The target is a DUF4783 domain-containing protein from a Sphingomonadales bacterium.

Target sequence: MGVGSALFLSMLVLASYACDATVANTKLISSKSQGSTHGLSLIVRPDDRNDTPDFDKIVKLIRGMRADALLRHAGPRLEVVLGERESTCTNRAAYAMMRNFFEKHPIRNFKVLHQGGGQAAYLMGLYKDQVGETFKVRIFFGVHEGKWEITRLVFR

Starting binder sequence: MAEKELELYKEFFKPNLLYYMRSGQDEAAKAHIEGSENFFKSIKSIPLSKEEIDKIVAEIYEEVKAEL

Computed backbone of the complex, before any changes:
């Protein structure tokens, strides 16, 4: 179902073309030397301010299907997984993907299951759309320049 | 019902661990495992002991290693 590349291009007619859909697990790495030397968020910033992301704000944005505001909490590039498709995308491409996801799967309910902190912060929940399809949501955060940013969005 | 919720939490815990290990984030993987008690105790429908949680995590760890 060439849903990866072909559909991807079709969906980005006016959006971005900087989103590279690749296979499985080693694919996120395809832009690793591009993204940033290494560390997509491997760096520990223990001192300044909040030791955790503003989880409540992120949850609110998901519940409101605010793709634009949600992606303002991400850096210039991030990993996005929607269903079976996994890609490393520019922020603009990720916005387009998330906007399309919310249009295709309008929210009925988002239930937060867990919020973790520490060196690696993450948020986990269940997104149910209006026709009852459920997606397991995992959102990963990292610190960049003293600020928490979304580094990976998974709706699967 | 409690078993269904436990399986759901495993379906979140395992992929997170796999992601950290595959991406070389060893400290995050360790922290994720060390946080497992808090993670699985978030399940309201079944009170899990630390011993039960450690067993669950050990099983998940072996599954993850097999998938690396």

All structures and effects on binding described here were predicted by computer, not measured at the bench.

Round 1 tried N16W in the binder's first helix, where N16 hydrogen-bonded to the target's R138 and rested against its F140. The swap was predicted to be strongly deleterious. The variant could not be placed on the target with confidence, so its contacts were unknown. A bulky indole probably did not fit a site where a small amide had been accepting a hydrogen bond from arginine.

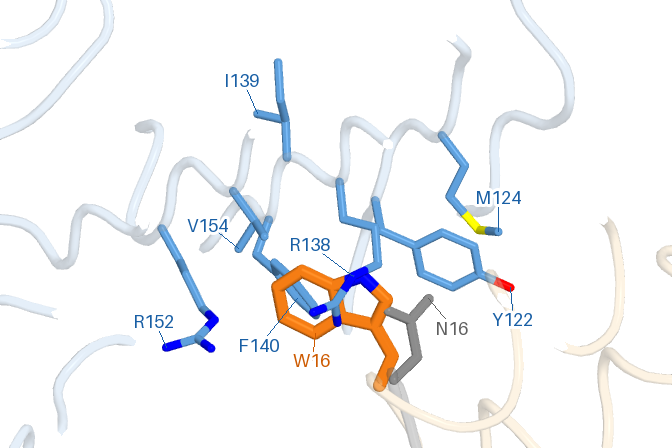
N16W laid onto the earlier design's pose near target R138 and F140, with the old side chain in gray, the new one in orange and target residues in blue. Each close-up shows one of several predicted models, with close polar atoms joined by dashes; only those that persist from model to model count as bonds in the text.

Round 2 made the swap F12D, also in the first helix. The binder's F12 lay against five strand residues of the target: L113, M124, L126, K136 and R138. The variant was expected to be a much weaker binder than the starting design, and it had no reliable pose. Aspartate might seem a match for the lysine and arginine, but it probably left the three hydrophobic residues uncovered and put a charge beside them.

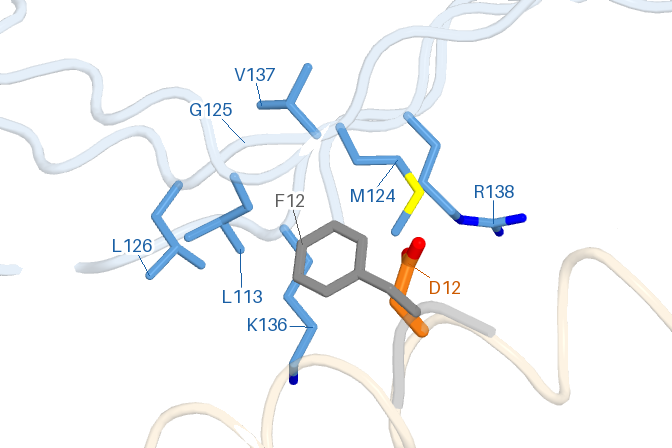
F12D laid onto the earlier design's pose, with target L113, M124, L126, K136 and R138.

In round 3 the swap was R22K, at a first-helix position that made no consistent contact with the target. It was predicted to be neutral, and the starting design was kept. The lysine found no steady partner either. Exchanging one long, positive side chain for another away from the interface presumably changed little that the target could sense.

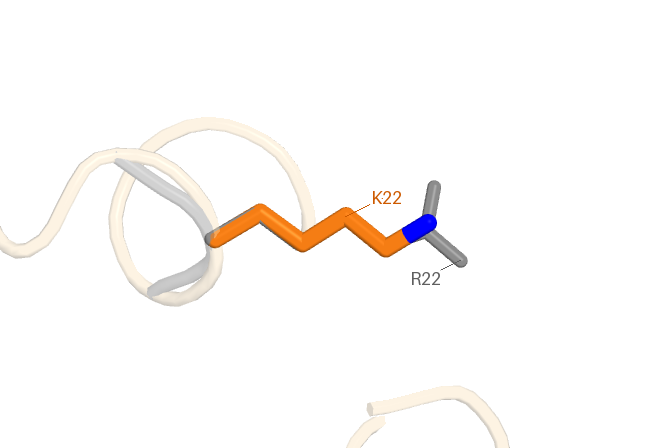
R22K, with the old binder laid onto the new pose and no target residue close enough to be drawn.

Round 4 tested Y19K. From the first helix, the binder's Y19 hydrogen-bonded to the target's E79 and leaned on F140 and R152. The calculation heavily disfavored the swap and gave no trustworthy arrangement of the two chains. Lysine could in principle pair with E79, but it has no flat ring to lay against F140 and R152, and that loss was the likely cost.

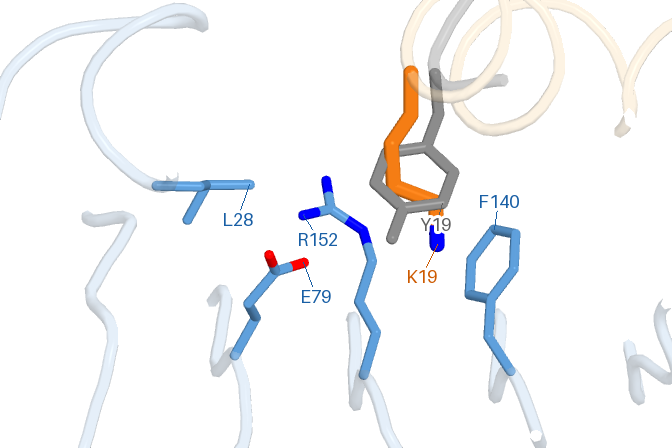
Y19K laid onto the earlier design's pose, with target E79, F140 and R152.

Round 5 moved to the binder's second helix with S42W, replacing a serine that hydrogen-bonded to the target's H114. The variant was inferior by the score, and its position on the target was uncertain. Tryptophan removed the small hydroxyl and added a great deal of bulk, either of which could have upset the fit against the histidine.

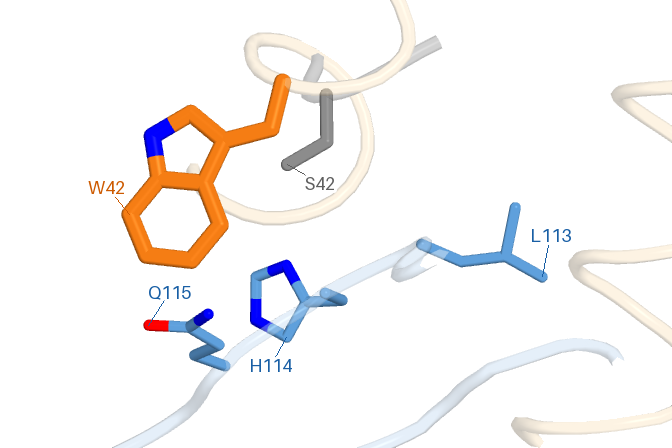
S42W laid onto the earlier design's pose, with target L113, H114 and Q115.

Round 6 returned to the binder's F12 with F12L, at the ring that covered the target's L113, M124 and L126 and reached K136 and R138. This swap was predicted to be deleterious, though less severely than aspartate. No dependable pose emerged. Leucine kept the position hydrophobic, which may explain the milder penalty, but it was probably too small and too branched to span the same patch.

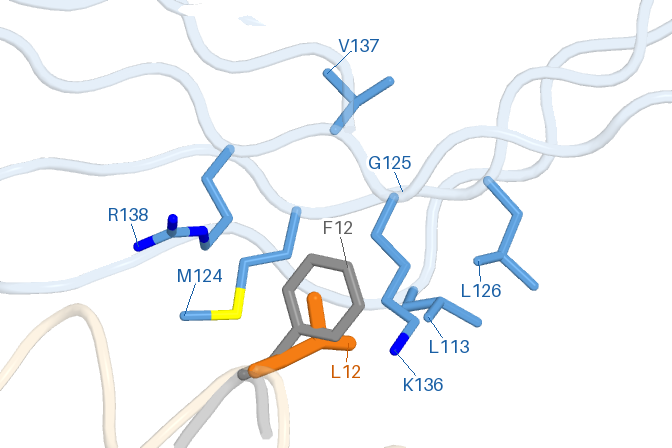
F12L, shown with target L113, M124, L126, K136 and R138.

The swap in round 7 was Y20I, at a first-helix tyrosine that sat against the target's loop residue A120 and strand residue F140. The design was expected to be a weaker binder than the start, and its placement was left in doubt. Isoleucine is hydrophobic but shorter than tyrosine, so it may have been unable to bridge the two residues as the ring had.

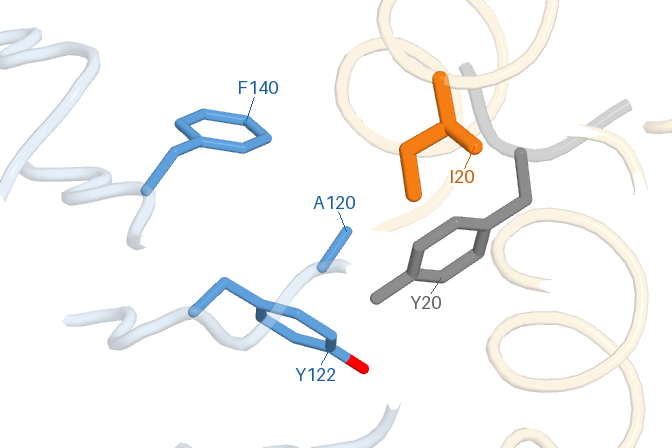
Y20I, shown with target A120, Y122 and F140.

Round 8 tried N16Y, at the binder asparagine that touched the target's F140 and hydrogen-bonded to R138. By the score it was far inferior, and no credible complex was obtained. Tyrosine can form hydrogen bonds, but its hydroxyl sits much farther from the backbone than the amide of asparagine. As with tryptophan, the side chain was probably too large for the site.

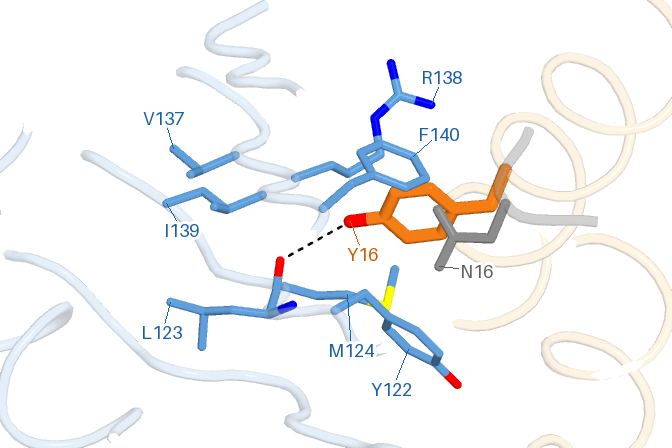
N16Y among target residues including Y122, M124, R138 and F140.

Round 9 introduced E11W in the first helix. The binder's E11 lay alongside the target's K136 and formed a salt bridge with it. The swap was disfavored by the calculation, which could not settle on a binding mode. An indole can lie against a lysine side chain, but it cannot supply the opposite charge, so the missing salt bridge was a plausible cause.

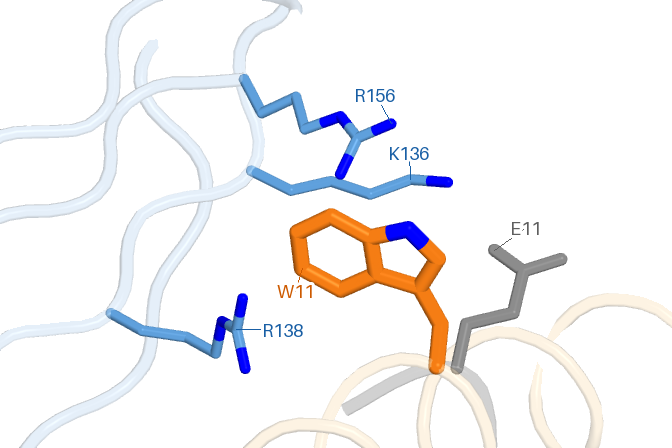
E11W, shown with target K136, R138 and R156.

Round 10 made the swap Y19A, at the binder tyrosine that met the target's E79, F140 and R152. The variant was expected to be a far weaker binder, and its contacts could not be assigned with confidence. Alanine adds no charge and is unlikely to clash, so the result suggested that the tyrosine itself was being missed. These swaps did not separate the value of its ring from that of its hydroxyl.

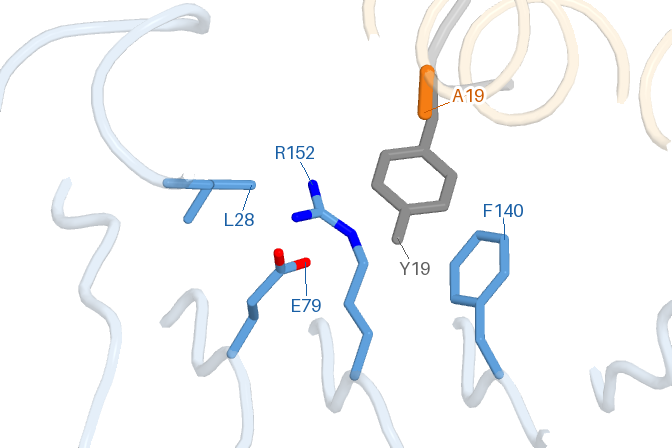
Y19A laid onto the earlier design's pose, with target E79, F140 and R152.

In round 11, N16R replaced the binder amide that bonded to the target's R138 beside F140. It was predicted to be highly deleterious, with no well-defined pose. Arginine would have brought a positive charge close to R138, but the uncharged tryptophan and tyrosine had also fared badly. The simplest shared explanation was that all three were too big and could not reproduce the short hydrogen bond of asparagine.

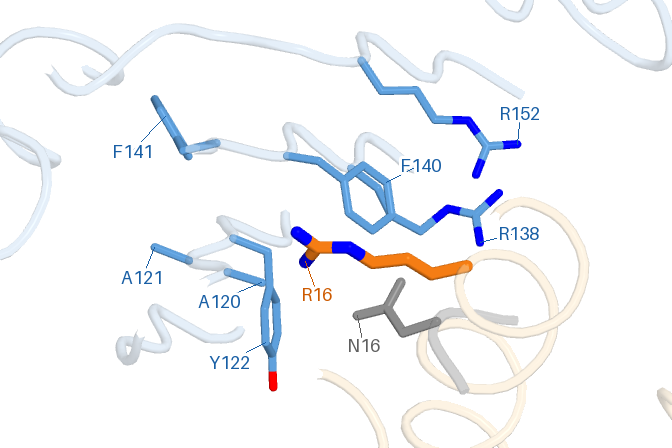
N16R among target residues including Y122, R138, F140 and R152.

Round 12 tested Y20E, where the binder's ring had contacted the target's A120 and F140. The calculation disfavored it by a wide margin and did not dock it convincingly. A carboxylate is a poor partner for a methyl group and a phenyl ring. Together with the smaller penalty for isoleucine, this suggested a need for nonpolar surface here, best supplied by the tyrosine among the residues tried.

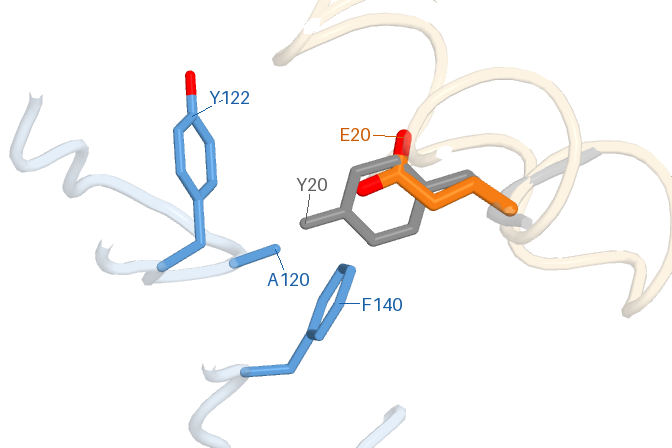
Y20E laid onto the earlier design's pose, with target A120, Y122 and F140.

Round 13 tried F12Y, adding a hydroxyl to the binder ring that rested on the target's L113, M124, L126, K136 and R138. The variant was far inferior by the score, a larger setback than leucine, and its pose was unreliable. The hydroxyl may have lacked room, or been buried without a hydrogen-bond partner. Both swaps that added polarity at this position cost more than the one that stayed nonpolar.

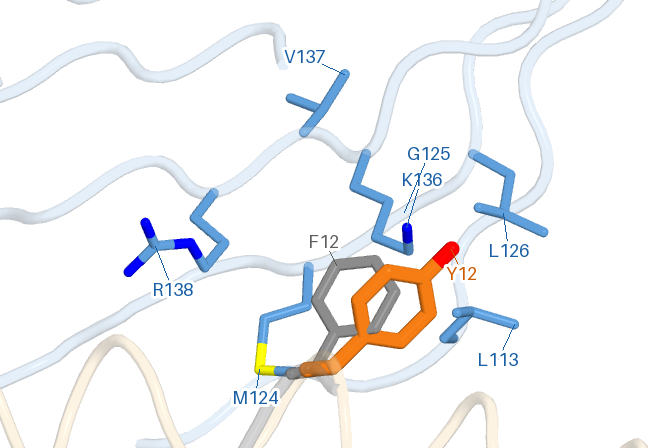
F12Y laid onto the earlier design's pose, with target L113, M124, L126, K136 and R138.

Round 14 reversed a charge in the binder's second helix with E27K. The glutamate had only grazed the target's loop residue Q119. The swap was predicted to be beneficial, and the variant became the best design so far. K27 made equally slight contact with Q119, but the binder's A31, one turn along the helix, now rested against that glutamine. The helix may have settled a little closer to the loop, although the contacts at position 27 did not themselves explain the gain.

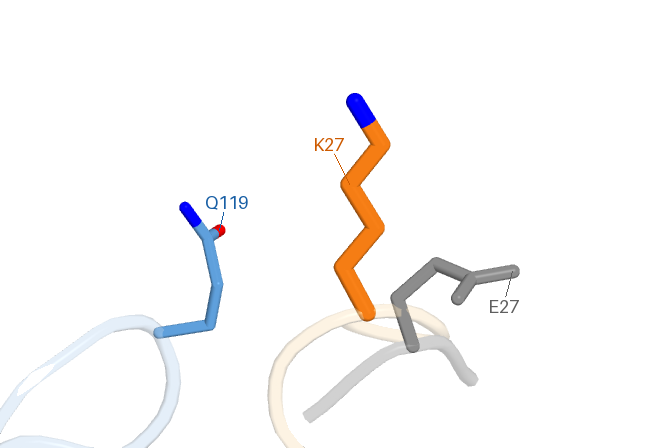
E27K, shown with target Q119.

Round 15 added P15A to the design carrying E27K. The binder's P15, within the first helix, had only marginal contact with the target's R138. The variant was expected to be a much stronger binder and took over as the best design so far, with both swaps carried forward. A15 sat against R138 and hydrogen-bonded to it through the backbone. Proline lacks a backbone NH and tends to distort a helix, whereas alanine favors one. The swap probably let this stretch adopt a shape that presented its carbonyl to the arginine.

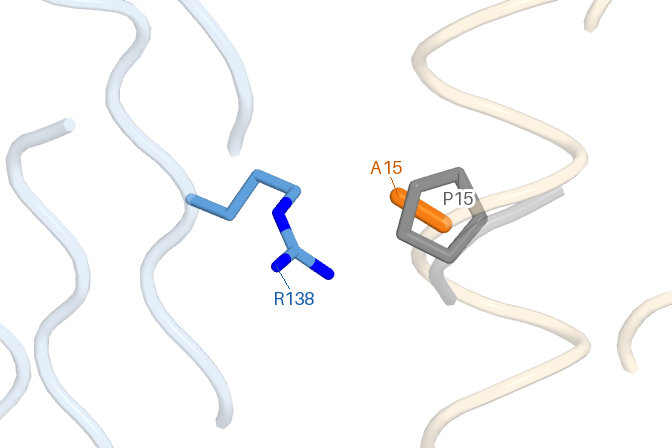
P15A, shown with target R138.

Round 16 made Y9I on the design carrying E27K+P15A. The binder's Y9, in the first helix, hydrogen-bonded to the backbone of the target's L113 and lay against L113 and M124. The swap was strongly disfavored by the calculation and was not kept. I9 only brushed those two residues, and the hydrogen bond to L113 was gone. So was a separate one between the binder's H32 and the target's Y122. The shorter side chain apparently could not reach the strand, and losing that anchor may have shifted the second helix too.

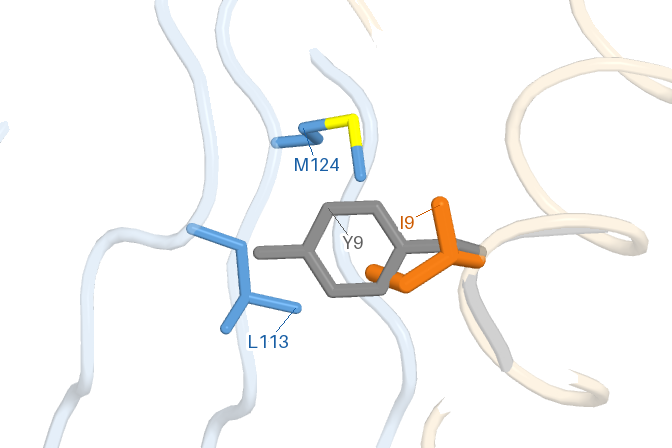
Y9I, with the old binder laid onto the new pose beside target L113 and M124.

The best design overall was the one from round 15, E27K+P15A. It was far superior to the start by the score, and its interface was predicted with confidence.

Final binder sequence: MAEKELELYKEFFKANLLYYMRSGQDKAAKAHIEGSENFFKSIKSIPLSKEEIDKIVAEIYEEVKAEL

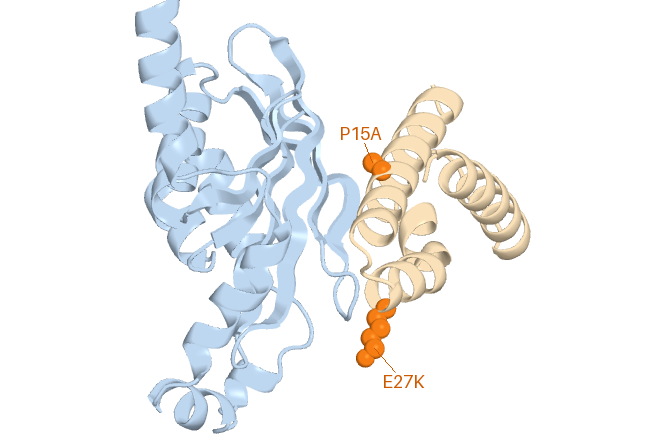
The whole final complex, with the target in pale blue, the binder in pale orange and the side chains that differ from the start as orange spheres.

For this target, the predictions favored a binder whose first helix laid aromatic side chains across the strands. Binder position 12 wanted phenylalanine over the target's L113, M124 and L126. Tyrosine was preferred at 9 to reach the L113 backbone, at 19 to meet E79, F140 and R152, and at 20 to cover A120 and F140. Among these rings, the favored polar partners were glutamate at 11 for the target's K136 and a compact asparagine at 16 for R138. Alanine at 15 added a backbone hydrogen bond to the same arginine and gave the largest predicted gain.

In the binder's second helix, lysine was favored over glutamate at 27, and serine over tryptophan at 42, beside the target's H114. The binder's L8, A31, H32 and F39 also contacted the target but were never varied, while position 22, outside the interface, accepted either arginine or lysine. The predictions argued against proline at 15, large residues at 16 or 42, polar groups at 12, giving up the acid at 11, and trading the rings at 9, 12, 19 or 20 for aliphatic or charged side chains.